Designing a minibinder against a radical SAM core domain

How can a small protein cover greasy side chains while also satisfying the charges and backbone groups beside them? That is the problem posed by this site on a radical SAM core domain-containing protein from the Microgenomates group, where a helix lies next to a strand edge and several loops. All structures and outcomes here are computed, so "stronger" and "weaker" describe predictions, never measurements.

The target sequence is: MPVQSGSNRTLSRMNRGYTWQDYLQVVNQLRQKIPGVTLGTDIIVGFPGETERDFAATVALAKKVKWQVAFVARYSPRPGTASYRFYPDNVSAVVKKQRWQILENLINQPHLVHRPKVIK

The starting binder, 63 residues long, is: SPVPRLVEAAARIVEEARRRGEPLSLVLAQPLPERGLILILEIEVDRDGNPLIMASFRPAPPQ

The predicted pose of the binder on its target:
């Protein structure tokens, strides 16, 4: 499943080929055309080389889009992926947990009581 | 750009599901060949007519 970031620098390092502006244009059209739509996403925190500035861009995107639900994952090196081959896992576990918690509180915690039943 | 047409298609699907009162789950995939991407919309409408959409981009195969 594709992982998203609000930082164009991080998206480029993930080899995604799109920008957060590309993503935002799609979600703006969805909200314009589909009354009452809930937007969900997935996000990775602590991708190798992610800086505080990169993470702040992800927080900023979350505030713009106002997703009601996000699957936030802390980066874990996986043998066989390009990121494992090319990048050391250089964001500490403590920083990953802090970033994960910030996004959980921002996106998921405000909607926990009113979350729809979502079957994955 | 085919993005507005894809969004209109998603809107019609959601409206139809709401009209019928039937839940649905489906995936729309729109190639963006000029970008080398595929735009994916994963669409769910629950029994009460509440739509949930996940949008993502994937790399297109080289062709």
């Amino acid at each position: 499943m594709p992982v998203q970031s609000g930082s164009n620098r991080t998206l480029s390092r993930m080899n995604r080929g799109y920008t957060w502006q590309d993503y935002l244009q799609v979600v703006n059209q969805l909200r314009q055309k589909i009354p009452g739509v809930t937007l969900g996403t997935d996000i990775i925190v602590g991708f190798p080389g992610e800086t505080e500035r990169d993470f702040a861009a992800t927080v900023a995107l979350a505030k713009k889009v106002k997703w009601q639900v996000a699957f936030v994952a802390r980066y874990s090196p996986r043998p066989g992926t390009a990121s494992y081959r090319f990048y050391p896992d250089n964001v500490s576990a403590v920083v990953k947990k802090q970033r994960w918690q910030i996004l959980e509180n921002l996106i998921n915690q405000p909607h926990l009581v009113h979350r729809p039943k979502v079957i994955k | 750009s085919p993005v507005p047409r894809l969004v209109e298609a998603a809107a019609r699907i959601v409206e139809e599901a709401r009209r019928r009162g039937e839940p649905l789950s489906l995936v729309l995939a729109q190639p963006l060949p000029e970008r080398g991407l595929i735009l994916i919309l994963e669409i769910e409408v629950d029994r009460d007519g509440n739509p949930l959409i996940m949008a993502s981009f994937r790399p297109a195969p080289p062709q």

The binder's third strand pairs with the target backbone at T38 and G40, while its first helix lies against target Q29, L30, K33 and I34. Each variant is compared with the parent, the best design so far.

Problem: What follows from R35→Y/P51→K, in a binder loop and the third strand?

Solution: The pair is predicted to weaken binding. Binder R35 forms a salt bridge with target D22, whereas the neutral tyrosine finds no lasting partner. K51 keeps the strand pairing and hydrogen-bonds to the backbone of target P35, but binder R18 loses its own bond there, and binder V14 leaves target I34. Either replacement could be responsible.

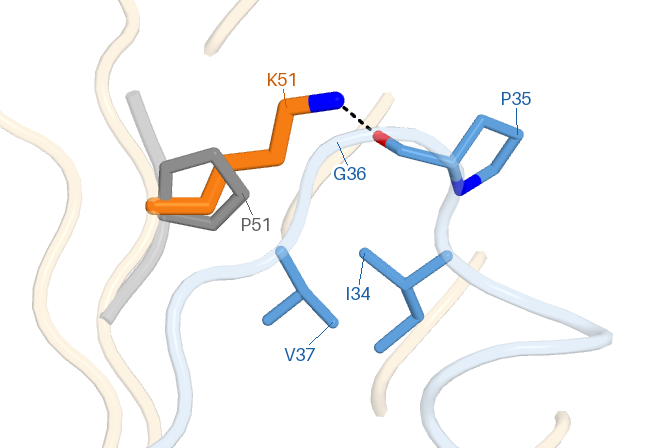
P51→K near target I34, P35, G36 and V37, with the old side chain gray, the new one orange and target residues blue. In every panel, a dashed line is a polar contact in that particular model; the text goes by what most predictions agree on, which may be fewer bonds.

Problem: How does P4→I fare in the binder's first helix?

Solution: Predicted binding is essentially unchanged. Proline only grazes target Q29, and isoleucine only grazes Q29 and K33, probably burying little surface. The salt bridge from binder E8 to target K33 disappears without evident cost.

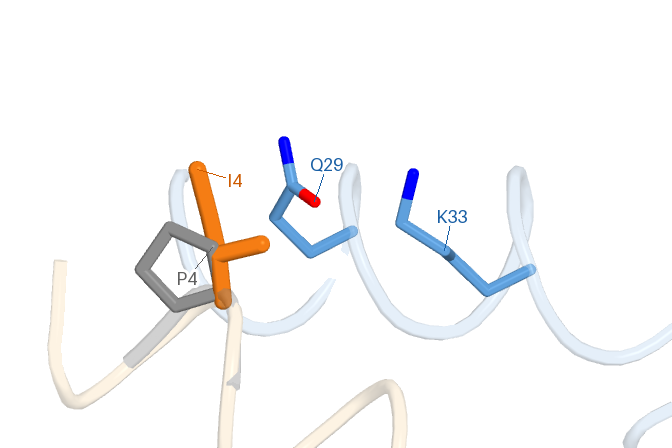
P4→I beside target Q29 and K33.

Problem: What does E8→D do, shortening an acid in the same helix?

Solution: It leaves predicted binding about level. Aspartate still touches target K33 and forms the salt bridge, plausibly because the flexible lysine can meet either acid.

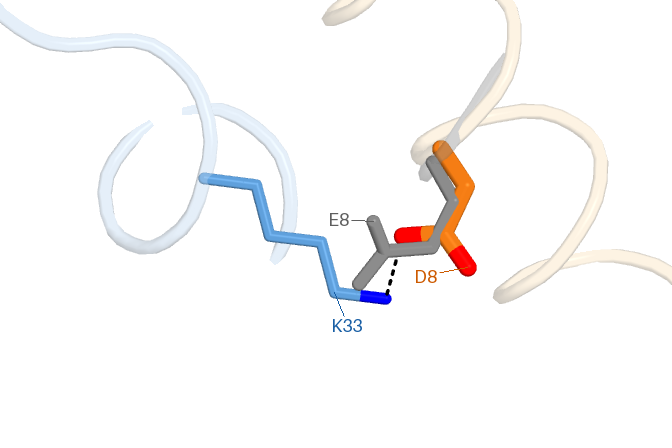
E8→D beside target K33.

Problem: What happens with L39→W/L52→W, in the binder's second and third strands?

Solution: This variant is predicted to weaken binding. W39 meets target V26, as leucine does, and W52 reaches beyond target T38 to V69 and P116. However, binder F57 loses touch with target Y23. The bulky rings may disturb the neighboring fit, though their effects cannot be separated.

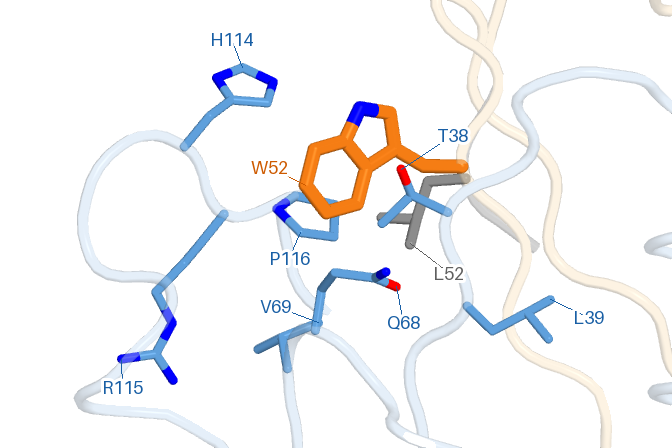
L52→W with target T38, V69, P116 and nearby residues.

Problem: What is the effect of R58→K in the third strand?

Solution: The computed binding hardly moves. Neither side chain holds a steady contact with the target, and the positive charge is preserved.

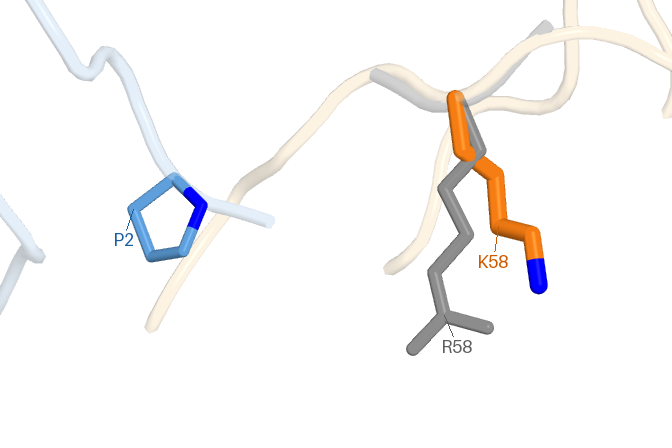
R58→K near target P2.

Problem: What comes of R35→M in the binder loop?

Solution: Binding is predicted to stay much the same. Methionine rests against target D22 without a salt bridge, and binder L37 leaves target G17. This charge pair thus seems dispensable, which cautions against blaming its loss alone for the result of R35→Y/P51→K.

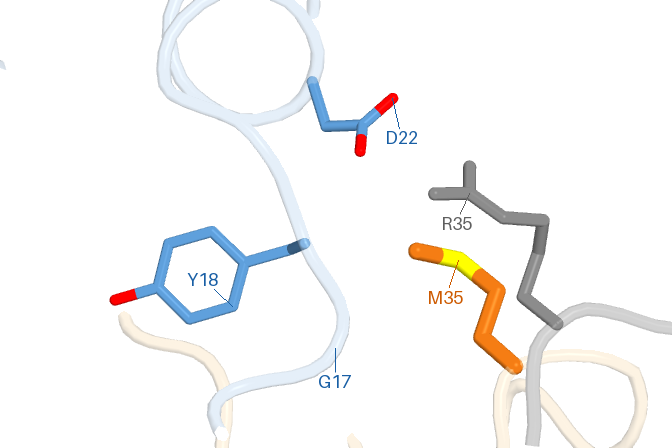
R35→M with target G17, Y18 and D22.

Problem: How does the binder respond to F57→D in its third strand?

Solution: The replacement is predicted to weaken binding sharply. Phenylalanine lies against target Y18, D22 and Y23. Aspartate gains a salt bridge with target R16 and a hydrogen bond to Y18, but gives up D22 and Y23; binder E8 also loses its packing against target K33. The new polar bonds apparently cannot repay the loss of a broad nonpolar ring. Because this replacement stands alone, the drop can be assigned to position 57.

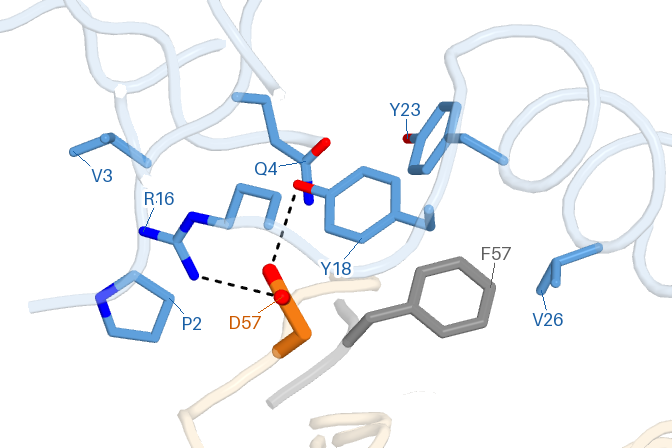
F57→D among target R16, Y18, Y23 and V26.

Problem: What about E44→P/F57→V, in the second and third strands?

Solution: Together they are predicted to weaken binding greatly. The complex has no reliable modelled arrangement, so new contacts cannot be read. Binder E44 has no steady target partner in the parent, but proline could disrupt its strand, and valine may be too small to replace the ring at 57. Both explanations are inferences.

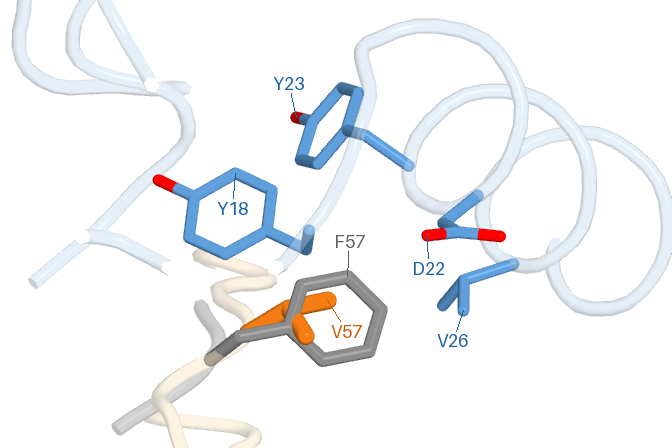
F57→V with target Y18, D22, Y23 and V26.

Problem: What does the polar replacement P4→Q do in the first helix?

Solution: It makes no appreciable difference to predicted binding. Glutamine merely brushes target Q29, although binder E8 stops resting against target K33. With proline, isoleucine and glutamine faring alike, position 4 looks peripheral.

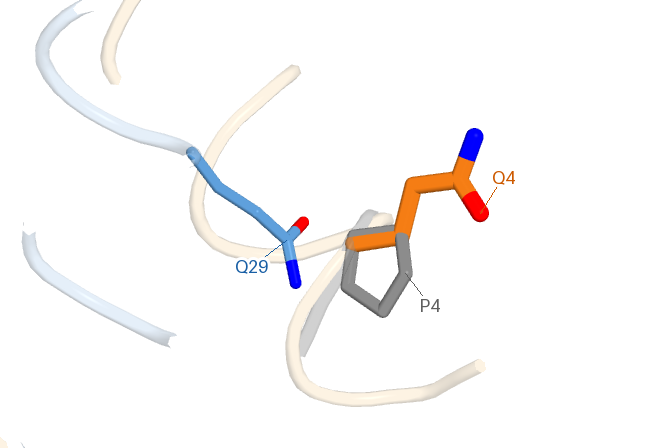
P4→Q beside target Q29.

Problem: How does L52→Y/S56→Q fare in the third strand?

Solution: The prediction stays close to the parent's. Y52 adds target G40 to its contact with T38, and Q56 settles against target M1 and P2, where serine only skims P2. The contacts do not explain why this extra touching brings no benefit.

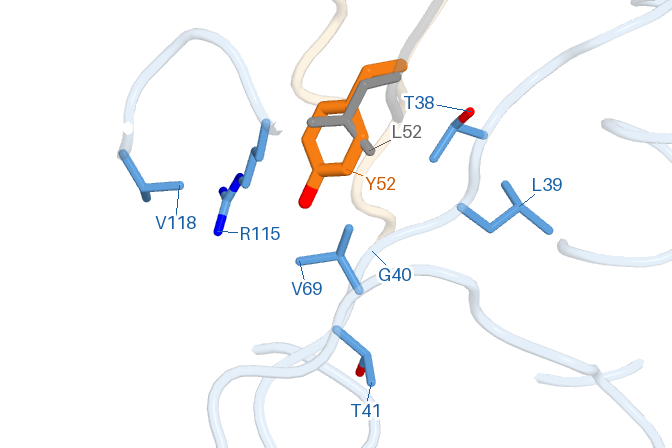
L52→Y with target T38, G40 and their neighbors.

Problem: What results from P51→A/P59→R, toward opposite ends of that strand?

Solution: The pair is predicted to strengthen binding, and it becomes the parent. A51 gives up contact with target G36 and V37 but keeps the backbone bond to T38. Where P59 has no steady partner, the long arginine lies against target N15 and hydrogen-bonds to its side chain and backbone. Binder L52 also gains target P116. The new polar anchor is a plausible cause, but alanine may help too, since it supplies the backbone NH that proline lacks.

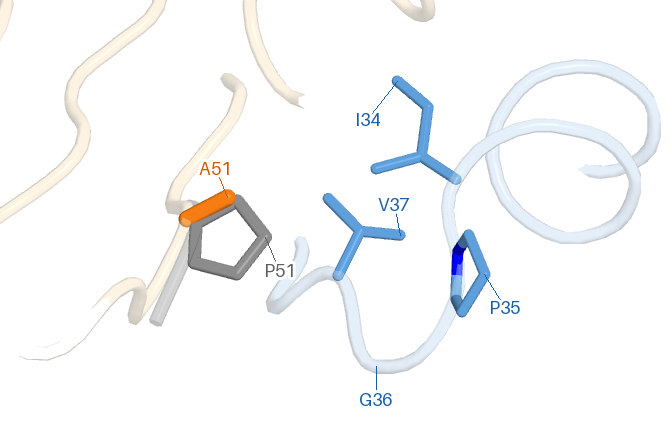
P51→A near target I34, P35, G36 and V37.

Problem: What follows from R18→Y/L37→Q, in the first helix and second strand?

Solution: Predicted binding holds roughly steady. Y18 drops the arginine's hydrogen bond to the backbone of target P35, while Q37 trades contact with target G17 for a bond to the backbone of R16. Binder L52 leaves target P116. These changes may cancel, or each may matter little.

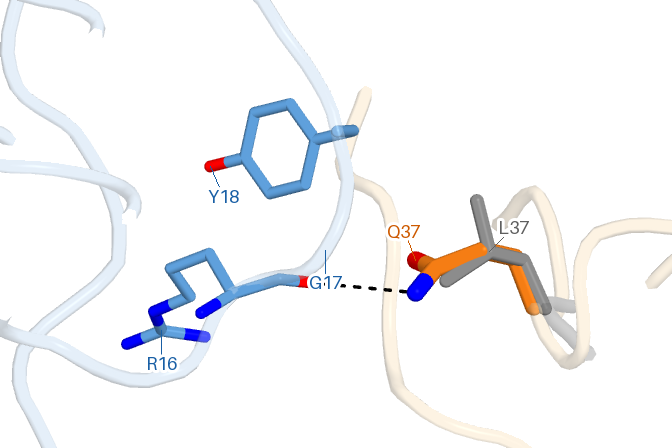
L37→Q with target R16, G17 and Y18.

Problem: What does L39→F/E42→Q do in the second strand?

Solution: Neither gain nor loss is predicted. F39 meets target V26 just as leucine does, and Q42 loses a faint contact with target I119. Binder L52 and F57 part from target P116 and Y23, respectively. Losing the Y23 contact therefore seems insufficient by itself to explain the tryptophan pair's result.

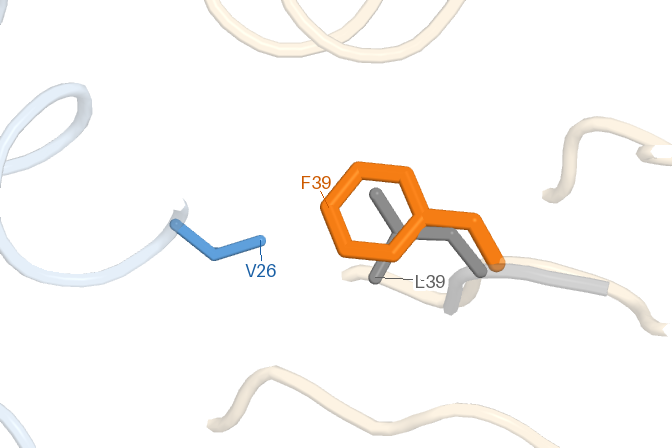
L39→F beside target V26.

Problem: What happens with A55→P, in the middle of the third strand?

Solution: Proline is predicted to strengthen binding and is carried forward. Alanine only skims target P2, V3, Y23, V26 and L30, whereas the proline ring sits against Y23 and L30. Binder A51 gains a further hydrogen bond with target T38, and binder L52 reaches target V69. Proline often disrupts strands, but here it probably fills a hydrophobic gap and may hold the backbone in a suitable shape.

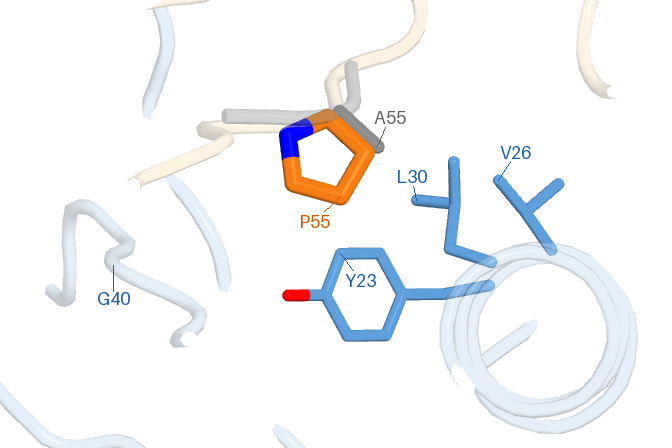
A55→P among target Y23, V26, L30 and G40.

Problem: How does this parent respond to R35→Y/F57→V, in the loop and third strand?

Solution: These replacements are predicted to weaken binding by a wide margin. Y35 loses the salt bridge to target D22. V57 retains only target Y18, where phenylalanine also covers D22, Y23 and V26. Binder A51 loses its added bond to target T38, and binder L52 leaves target L39 and V69. The earlier results at 57 suggest that the missing ring matters most, although tyrosine may contribute.

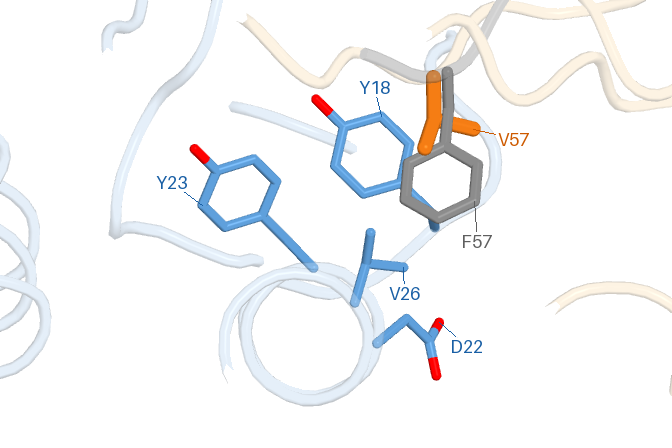
F57→V with target Y18, D22, Y23 and V26.

Problem: What comes of M54→F/S56→G in the third strand?

Solution: This variant is predicted to strengthen binding, and both replacements are kept. F54 retains methionine's contacts with target G40, T41 and F71 and adds P2 and V118. G56 only brushes target M1 and P2, but binder F57 gains a backbone hydrogen bond with M1. The ring may fill its hollow more fully while glycine lets the backbones approach, though neither is tested alone.

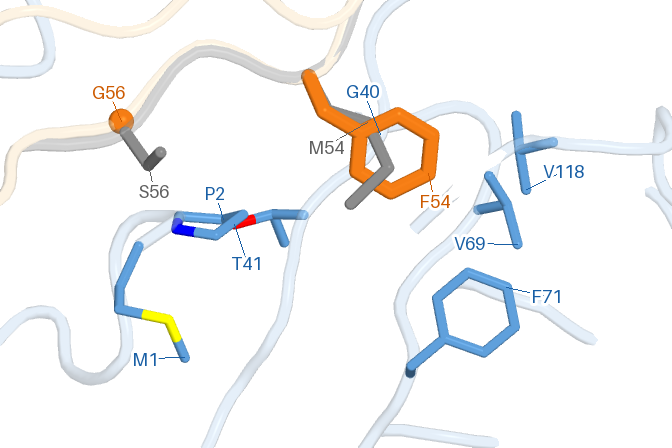
M54→F/S56→G with target M1, P2, G40, T41, F71 and V118.

The best design overall carries P51→A/M54→F/A55→P/S56→G/P59→R. It is predicted to bind far more strongly than the start, with a confidently modelled interface.

Its sequence is: SPVPRLVEAAARIVEEARRRGEPLSLVLAQPLPERGLILILEIEVDRDGNALIFPGFRRAPPQ

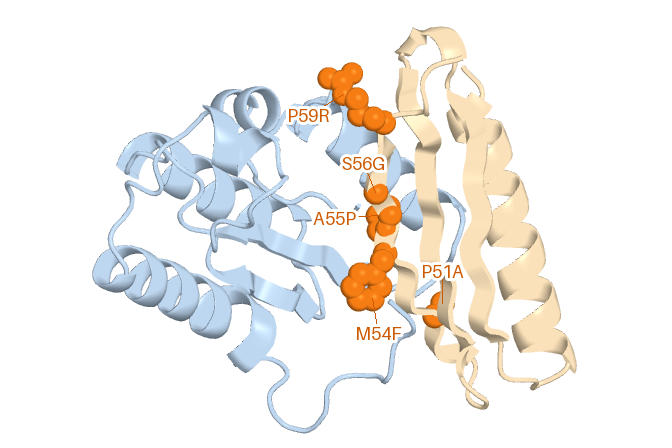
The final complex, with the target pale blue, the binder pale orange and side chains that differ from the start shown as orange spheres.

For this target, the predictions favor a binder strand that pairs through positions 51 and 53 with target T38 and G40 and presents well-fitted nonpolar side chains. Binder F57, against target Y18, D22 and Y23, is the clearest one to keep, and proline at 55 suits target Y23 and L30. Phenylalanine at 54, near target F71 and V118, is favored together with glycine at 56. Arginine at 59, reaching target N15, is favored together with alanine at 51.

Binder V7, A11, V14, L41 and I53 cover the hydrophobic patch around target L30, I34 and V37, though none is varied here. Positions 4, 8 and 58 tolerate the replacements tried, and position 35 accepts methionine. The predictions argue against a small or acidic side chain at 57, paired tryptophans at 39 and 52, and tyrosine at 35 combined with lysine at 51. Above all, they discourage trading the ring at 57 for new polar bonds.